Q: A tryptophan sits on a strand in the middle of this binding site. The target is a SinR family protein from Pseudomonas, possibly just one domain of it, and the binder is an 89-residue minibinder.

Target: MRLYQITYGGGKPQECPSLFERIKGYGTWCQAMDSTWIIVTQETAVQIRDNLRDVMDREDGLLVTRLHGEAAWKGLPTEVTQWLKT

Starting binder: SEEDERRVREFAERLRDAVAENPRAGVRIYPGFRDNIVELLVMVTVGGGDDEQMMRIFYLSWDAEKQSLEELDRQMQAIFARVLAFINQ

The predicted pose of the binder on its target:
């Protein structure tokens, strides 16, 4: 299992609902910020990128980063912190 | 194999119990079993109930064709010790 951060760089994420539906399809997901999701999956970063780019506009950006080591946050919604902690 | 999976599940339970003793800490544990590979993701978070939080991320990857059960146990125990050090700092 691998922990990923996904960042969308194409305006407002609500304007690409197919992207969010595909991200939810991973089953273990959390929307940390408007354009940022955290997922857990066995897939590689390349597989995730390829799966998600198919429902995006060609000019939109996508960054898939596998998380290692440490992370810290401030001011995220309480449900995000609870998801990350439990 | 069944033995590998049992050891990982027992480790996860022990780790959850140990972390639960610290009210400021939390843990999410994701084991993965595929072919002869054991994978483990451990997410340990600390924060005093405010919106400021810190997390450490631990990975384990173990191949039954190349590594002994003793090596699996050593890797799990190393994670356990590092988790306890993190949440007790």
């Amino acid at each position: 299992m691998r922990l990923y951060q996904i960042t969308y760089g194409g305006g407002k994420p609500q304007e690409c609902p197919s992207l969010f539906e595909r991200i939810k399809g991973y089953g273990t997901w959390c929307q940390a910020m408007d354009s940022t999701w955290i997922i857990v999956t066995q897939e590689t970063a390349v597989q995730i990128r390829d799966n998600l780019r198919d429902v995006m506009d060609r000019e939109d950006g996508l960054l898939v980063t596998r998380l290692h080591g440490e992370a810290a946050w401030k001011g995220l919604p309480t449900e995000v912190t609870q998801w990350l902690k439990t | 194999s069944e033995e590998d999976e049992r050891r990982v599940r027992e480790f996860a339970e022990r780790l959850r119990d140990a972390v639960a003793e610290n009210p400021r800490a939390g843990v999410r544990i994701y084991p993965g079993f595929r072919d002869n590979i054991v994978e483990l993701l451990v997410m340990v978070t600390v924060g005093g109930g405010d919106d400021e939080q810190m997390m450490r991320i631990f990975y384990l990857s173990w191949d039954a064709e190349k590594q002994s059960l003793e090596e699996l146990d050593r890797q799990m125990q190393a994670i356990f010790a590092r988790v306890l050090a993190f949440i007790n700092q």

How do they meet?

A: That tryptophan is the target's W73. The binder lays three strands across the site, and the third pairs backbone to backbone with target G69, A71, W73 and G75. All structures and outcomes here are computed predictions of the interface, not measurements.

Q: What does G32A do, in the binder's first strand?

A: Predicted binding is essentially unchanged. The glycine only grazes target Q42, and the added methyl brings just a faint touch on target M1. The starting design remains the running best.

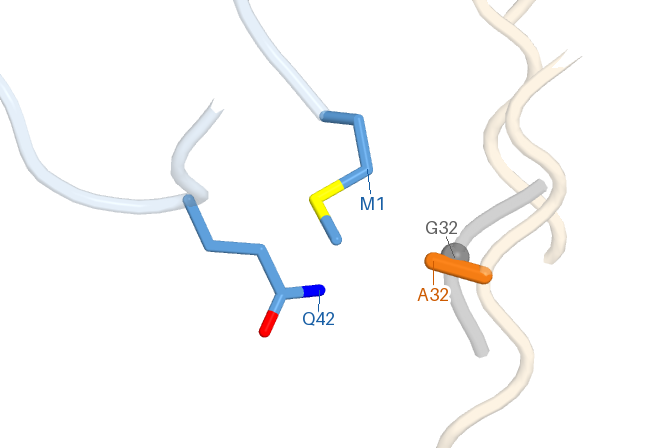
G32A near target M1 and Q42, with the old side chain gray, the new one orange and target residues blue. These views use one predicted model apiece and draw its polar contacts as dashes; the text counts only contacts that most of the models share.

Q: And F33L, next door?

A: It scores about level with the running best. The phenylalanine hardly reaches target Q42, so there seems little to lose. The mutant makes a backbone hydrogen bond to Q42, without evident gain.

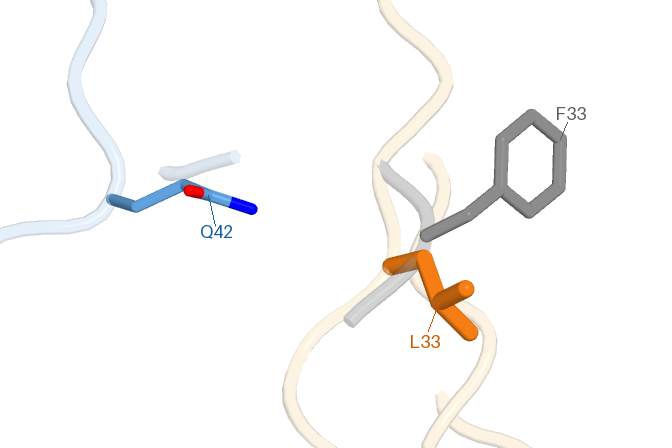
F33L beside target Q42.

Q: What about L41W, in the second strand?

A: Predicted binding is sharply reduced. The leucine nestles among target M1, L3 and V40, whereas the tryptophan mutant cannot be placed reliably on the target. The indole is probably too large for this hydrophobic patch.

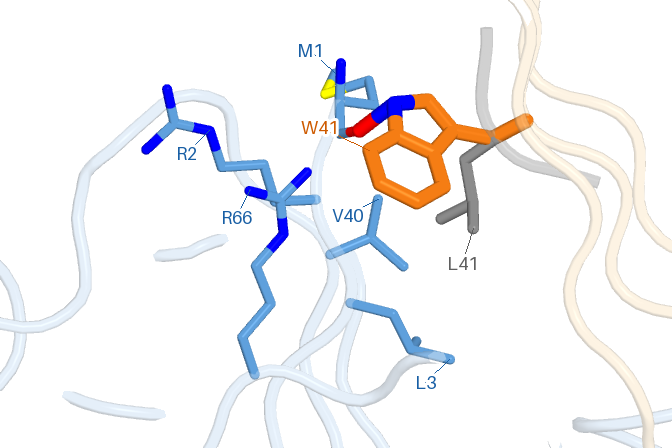
L41W with target M1, R2, L3, V40 and R66.

Q: How does R28W fare, in the first strand?

A: It scores far below the running best. The arginine lies along target W83, L84, K85 and T86 and hydrogen-bonds to the W83 backbone. Tryptophan touches and bonds to L84 alone. Binder V27 also loses its backbone bond to K85, and binder T45 leaves target W73 and K85. A rigid ring apparently cannot follow this stretch as a flexible chain does.

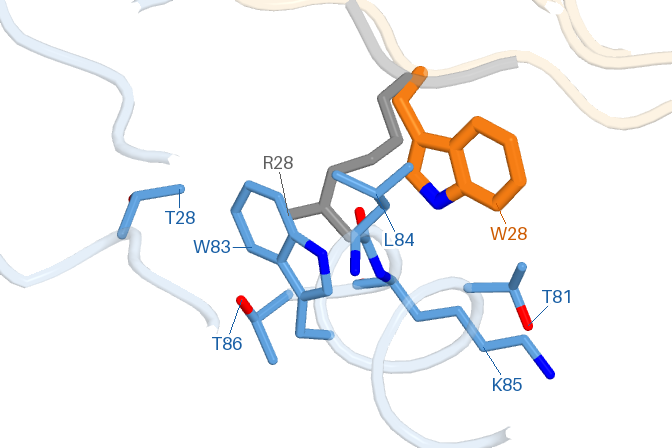
R28W with target T28, T81, W83, L84, K85 and T86.

Q: What happens with Y30F?

A: Predicted binding is improved. Both rings rest on target M1, T28 and V40, and binder M43 now reaches target L84 too. The tyrosine's hydroxyl has no hydrogen bond to the target, so removing it plausibly spares the cost of burying a polar group. Y30F becomes the running best.

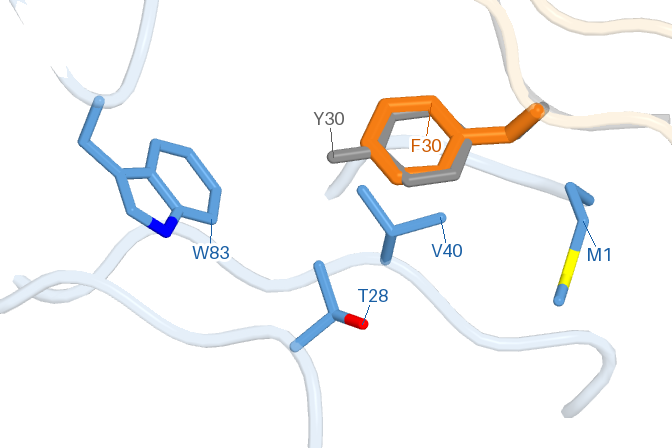
Y30F with target M1, T28, V40 and W83.

Q: On that background, what does R28E do?

A: This mutant falls far below the running best. The arginine's hold on target W83 through T86 gives way to a complex too uncertain to interpret. Glutamate is shorter, oppositely charged and unable to donate a hydrogen bond to the W83 backbone, and any of these could matter.

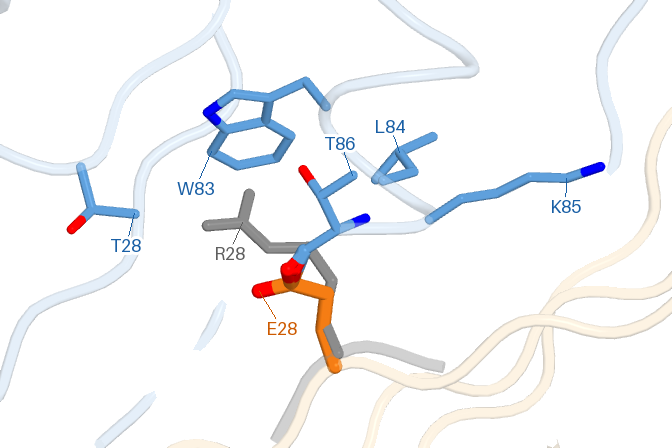
R28E with target T28, W83, L84, K85 and T86.

Q: And L41W, now alongside Y30F?

A: Predicted binding is again greatly reduced. No trustworthy arrangement emerges once the leucine against target M1, L3 and V40 is replaced. Trimming the hydroxyl from binder position 30, on the same patch, evidently makes no room for an indole.

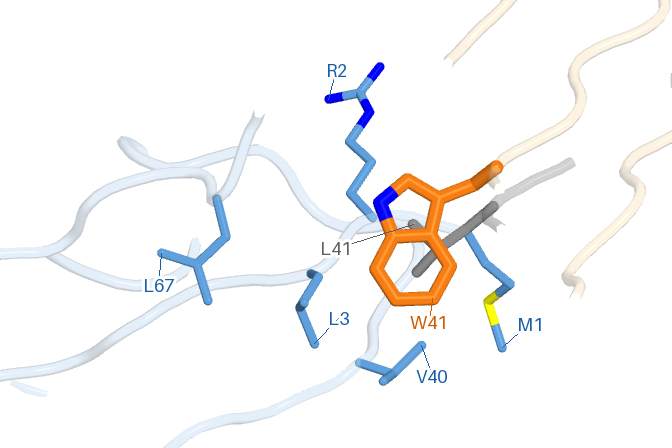
L41W with target M1, R2, L3, V40 and L67.

Q: What about Y59K, in the third strand?

A: It scores far below the running best. The tyrosine leans on target R66 and H68 and hydrogen-bonds to the backbone of target L3 and L67. Lysine gives this up and puts a positive charge near R66, which likely repels it. Binder R28 also loses contact with target K85, and binder L41 with target V40.

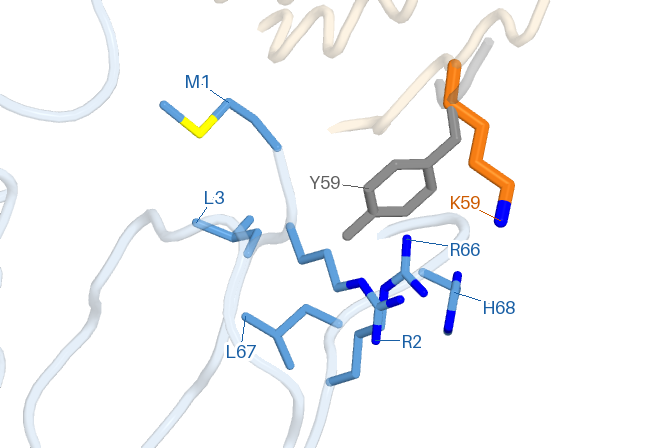
Y59K with target M1, R2, L3, R66, L67 and H68.

Q: How does M55V do, on the same strand?

A: Predicted binding is strongly reduced. Like methionine, valine pairs with the backbone of target A71 and touches W73. But binder T45 loses W73, and binder V27 and Q53 lose their hydrogen bonds to target K85. New contacts, including a salt bridge from binder E39 to target R2, do not compensate. The short, branched side chain may make the binder sit differently.

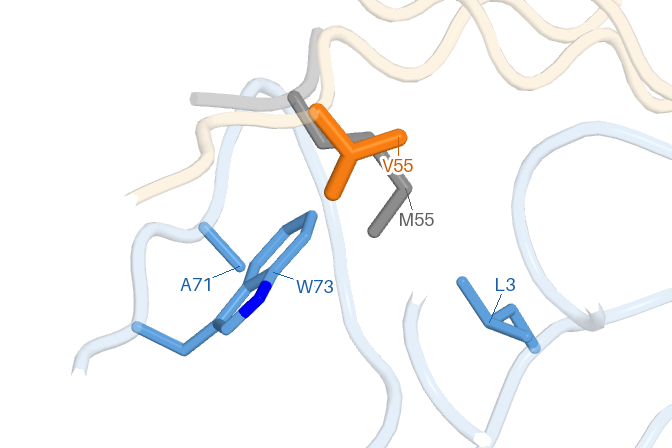
M55V with target L3, A71 and W73.

Q: What does R28K give?

A: Predicted binding is about the same. Lysine keeps the hydrogen bond to the target's W83 backbone and the contacts with W83 and T86, though not those with L84 and K85. Set beside tryptophan and glutamate, this suggests that a long, flexible, positive donor is what suits the position. The running best keeps arginine.

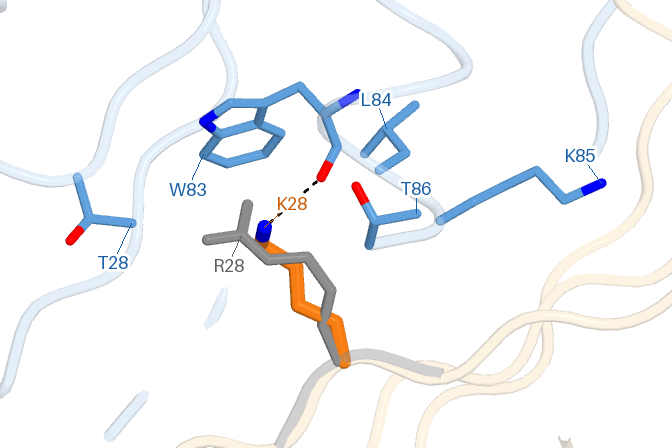
R28K with target T28, W83, L84, K85 and T86.

Q: And I57L, in the third strand?

A: The mutant scores below the running best. Leucine retains the backbone bond to target G69 and the contacts with L3, L67 and H68, but no longer fits against G69, and a new salt bridge from binder E39 to target R2 does not make up for it. Isoleucine's branching near the backbone may better suit both the strand and this surface.

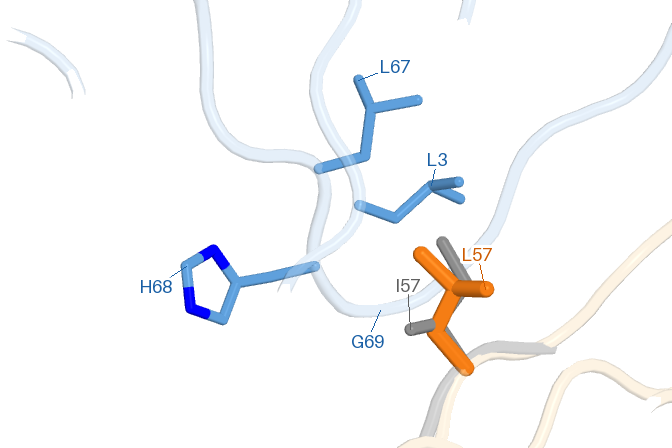
I57L with target L3, L67, H68 and G69.

Q: What comes of V27I, in the first strand?

A: Predicted binding is effectively unchanged. Either residue meets target K85 through a backbone hydrogen bond, so the extra carbon seems to have little to do.

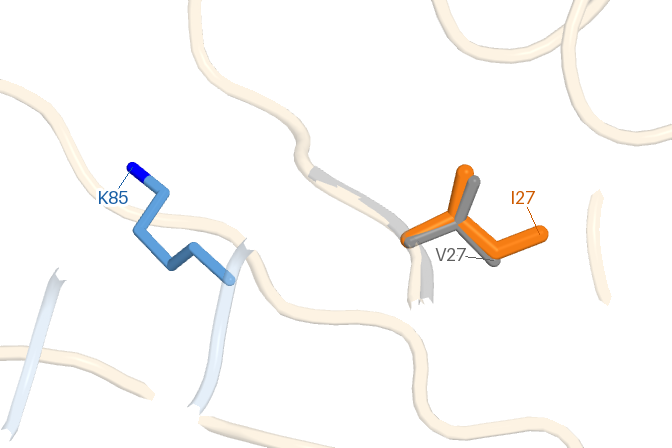
V27I beside target K85.

Q: What about R56Y, in the third strand?

A: It scores roughly even with the running best. Arginine's salt bridge to target E70 is traded for a ring lying against G69 and E70, while binder E39 loses its hydrogen bond to target M1. Either the salt bridge is worth little or the ring makes up for it.

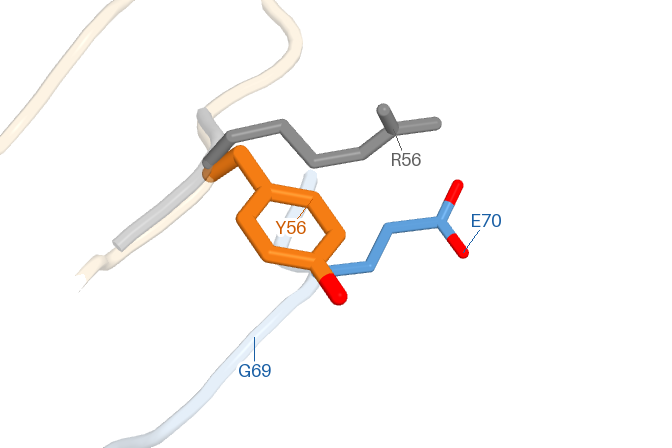
R56Y with target G69 and E70.

Q: And Q53Y, along that strand?

A: Predicted binding is improved. Tyrosine keeps glutamine's backbone pairing with target W73 and its contacts with W73 and T81, while giving up the contact and hydrogen bond with target K85. A broad aromatic face probably covers the tryptophan better than an amide does. The running best is now Y30F+Q53Y.

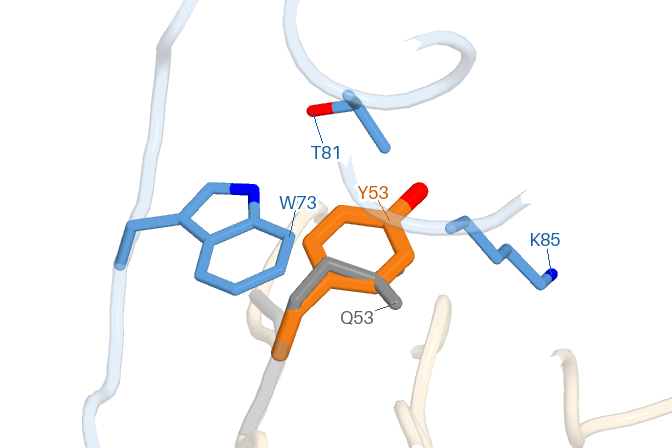
Q53Y with target W73, T81 and K85.

Q: From there, how does M55F fare?

A: It lands far below the running best. Phenylalanine keeps methionine's backbone bond and its contacts with target W73 and L84, and also presses on L3 and A71. Yet binder R28 loses target L84 and K85, and binder Y59 loses target R2. The ring may wedge the surfaces apart. Taken with valine, this points to a space that suits methionine's length and flexibility.

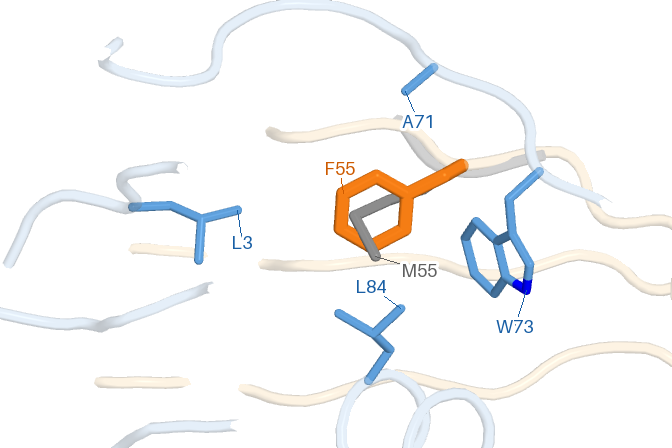
M55F with target L3, A71, W73 and L84.

Q: What does Y59E do?

A: Predicted binding holds about steady. Glutamate replaces the ring's contacts and its hydrogen bonds to the target backbone with a salt bridge to target R66 and a hydrogen bond to H68. Binder L41 also reaches target R2. Lysine and glutamate both remove the ring, so their different outcomes suggest that charge matters here. Tyrosine stays in the running best.

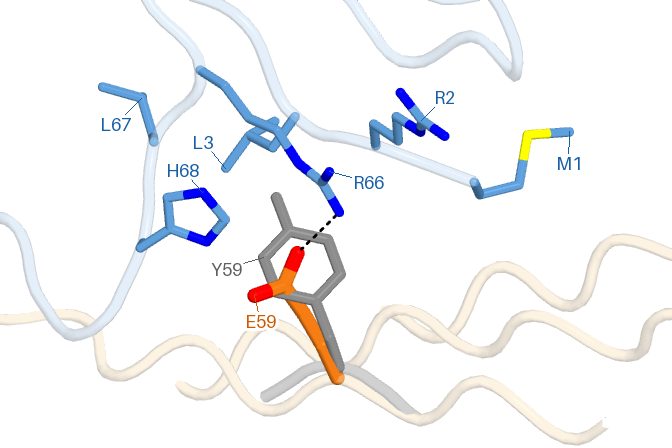
Y59E with target M1, R2, L3, R66, L67 and H68.

Q: And E39S, in the second strand?

A: The mutant scores on a par with the running best. Serine hydrogen-bonds to the backbone of target M1 just as glutamate does, so the length and charge appear dispensable.

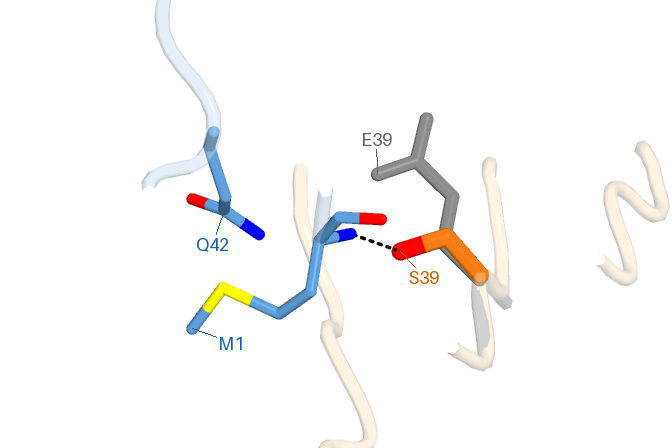
E39S with target M1 and Q42.

Q: What about G26S, in the first strand?

A: Predicted binding is largely unchanged. Serine sits against target K85, which glycine only brushes, but binder V27 loses its backbone bond to K85 and binder R28 slips off L84 and K85. The gain and losses may cancel.

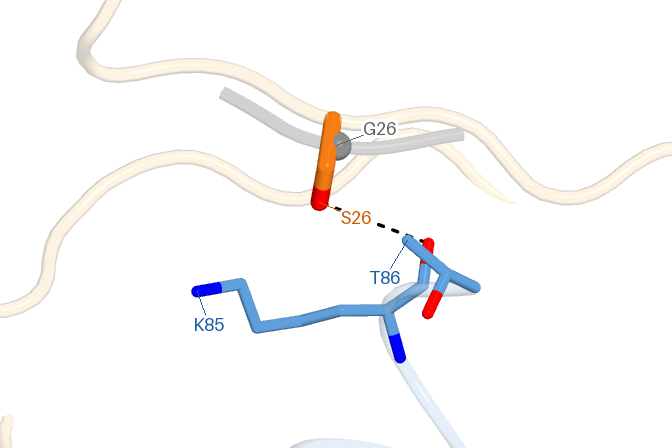
G26S with target K85 and T86.

Q: Which design is best overall?

A: Y30F+Q53Y, which scores far above the starting design and has a confidently predicted interface.

Its sequence: SEEDERRVREFAERLRDAVAENPRAGVRIFPGFRDNIVELLVMVTVGGGDDEYMMRIFYLSWDAEKQSLEELDRQMQAIFARVLAFINQ

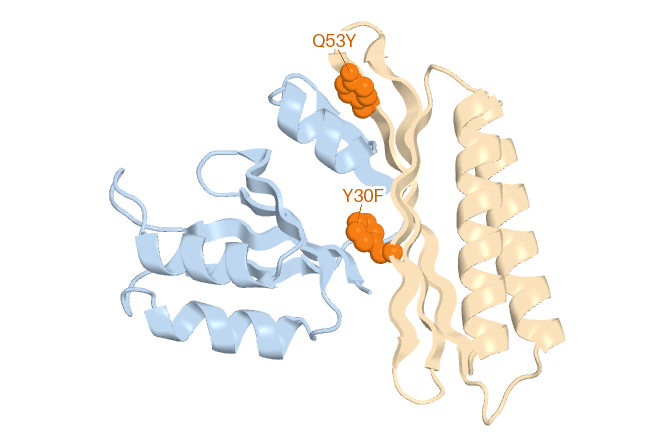
The final complex, with the target pale blue, the binder pale orange and the side chains that differ from the start as orange spheres.

Q: So what does this target want from a binder?

A: The predictions favor a strand paired with the target from G69 to G75, carrying well-fitted hydrophobic side chains. On the binder, that means tyrosine at 53 over target W73 and T81, flexible methionine at 55 against W73 and L84, and isoleucine at 57 against L3 and L67. The target's patch around M1 and V40 is best met by phenylalanine at 30 and leucine at 41.

Among the polar contacts, binder position 28 favors arginine or lysine, bonding to the target's W83 backbone. Position 59 takes tyrosine or glutamate beside target R66 and H68. Binder positions 26, 27, 32, 33, 39 and 56 each accept the one substitution tried, with no clear gain.

The predictions argue against tryptophan at 41, tryptophan or glutamate at 28, valine or phenylalanine at 55, leucine at 57, and a positive charge at 59 facing target R66.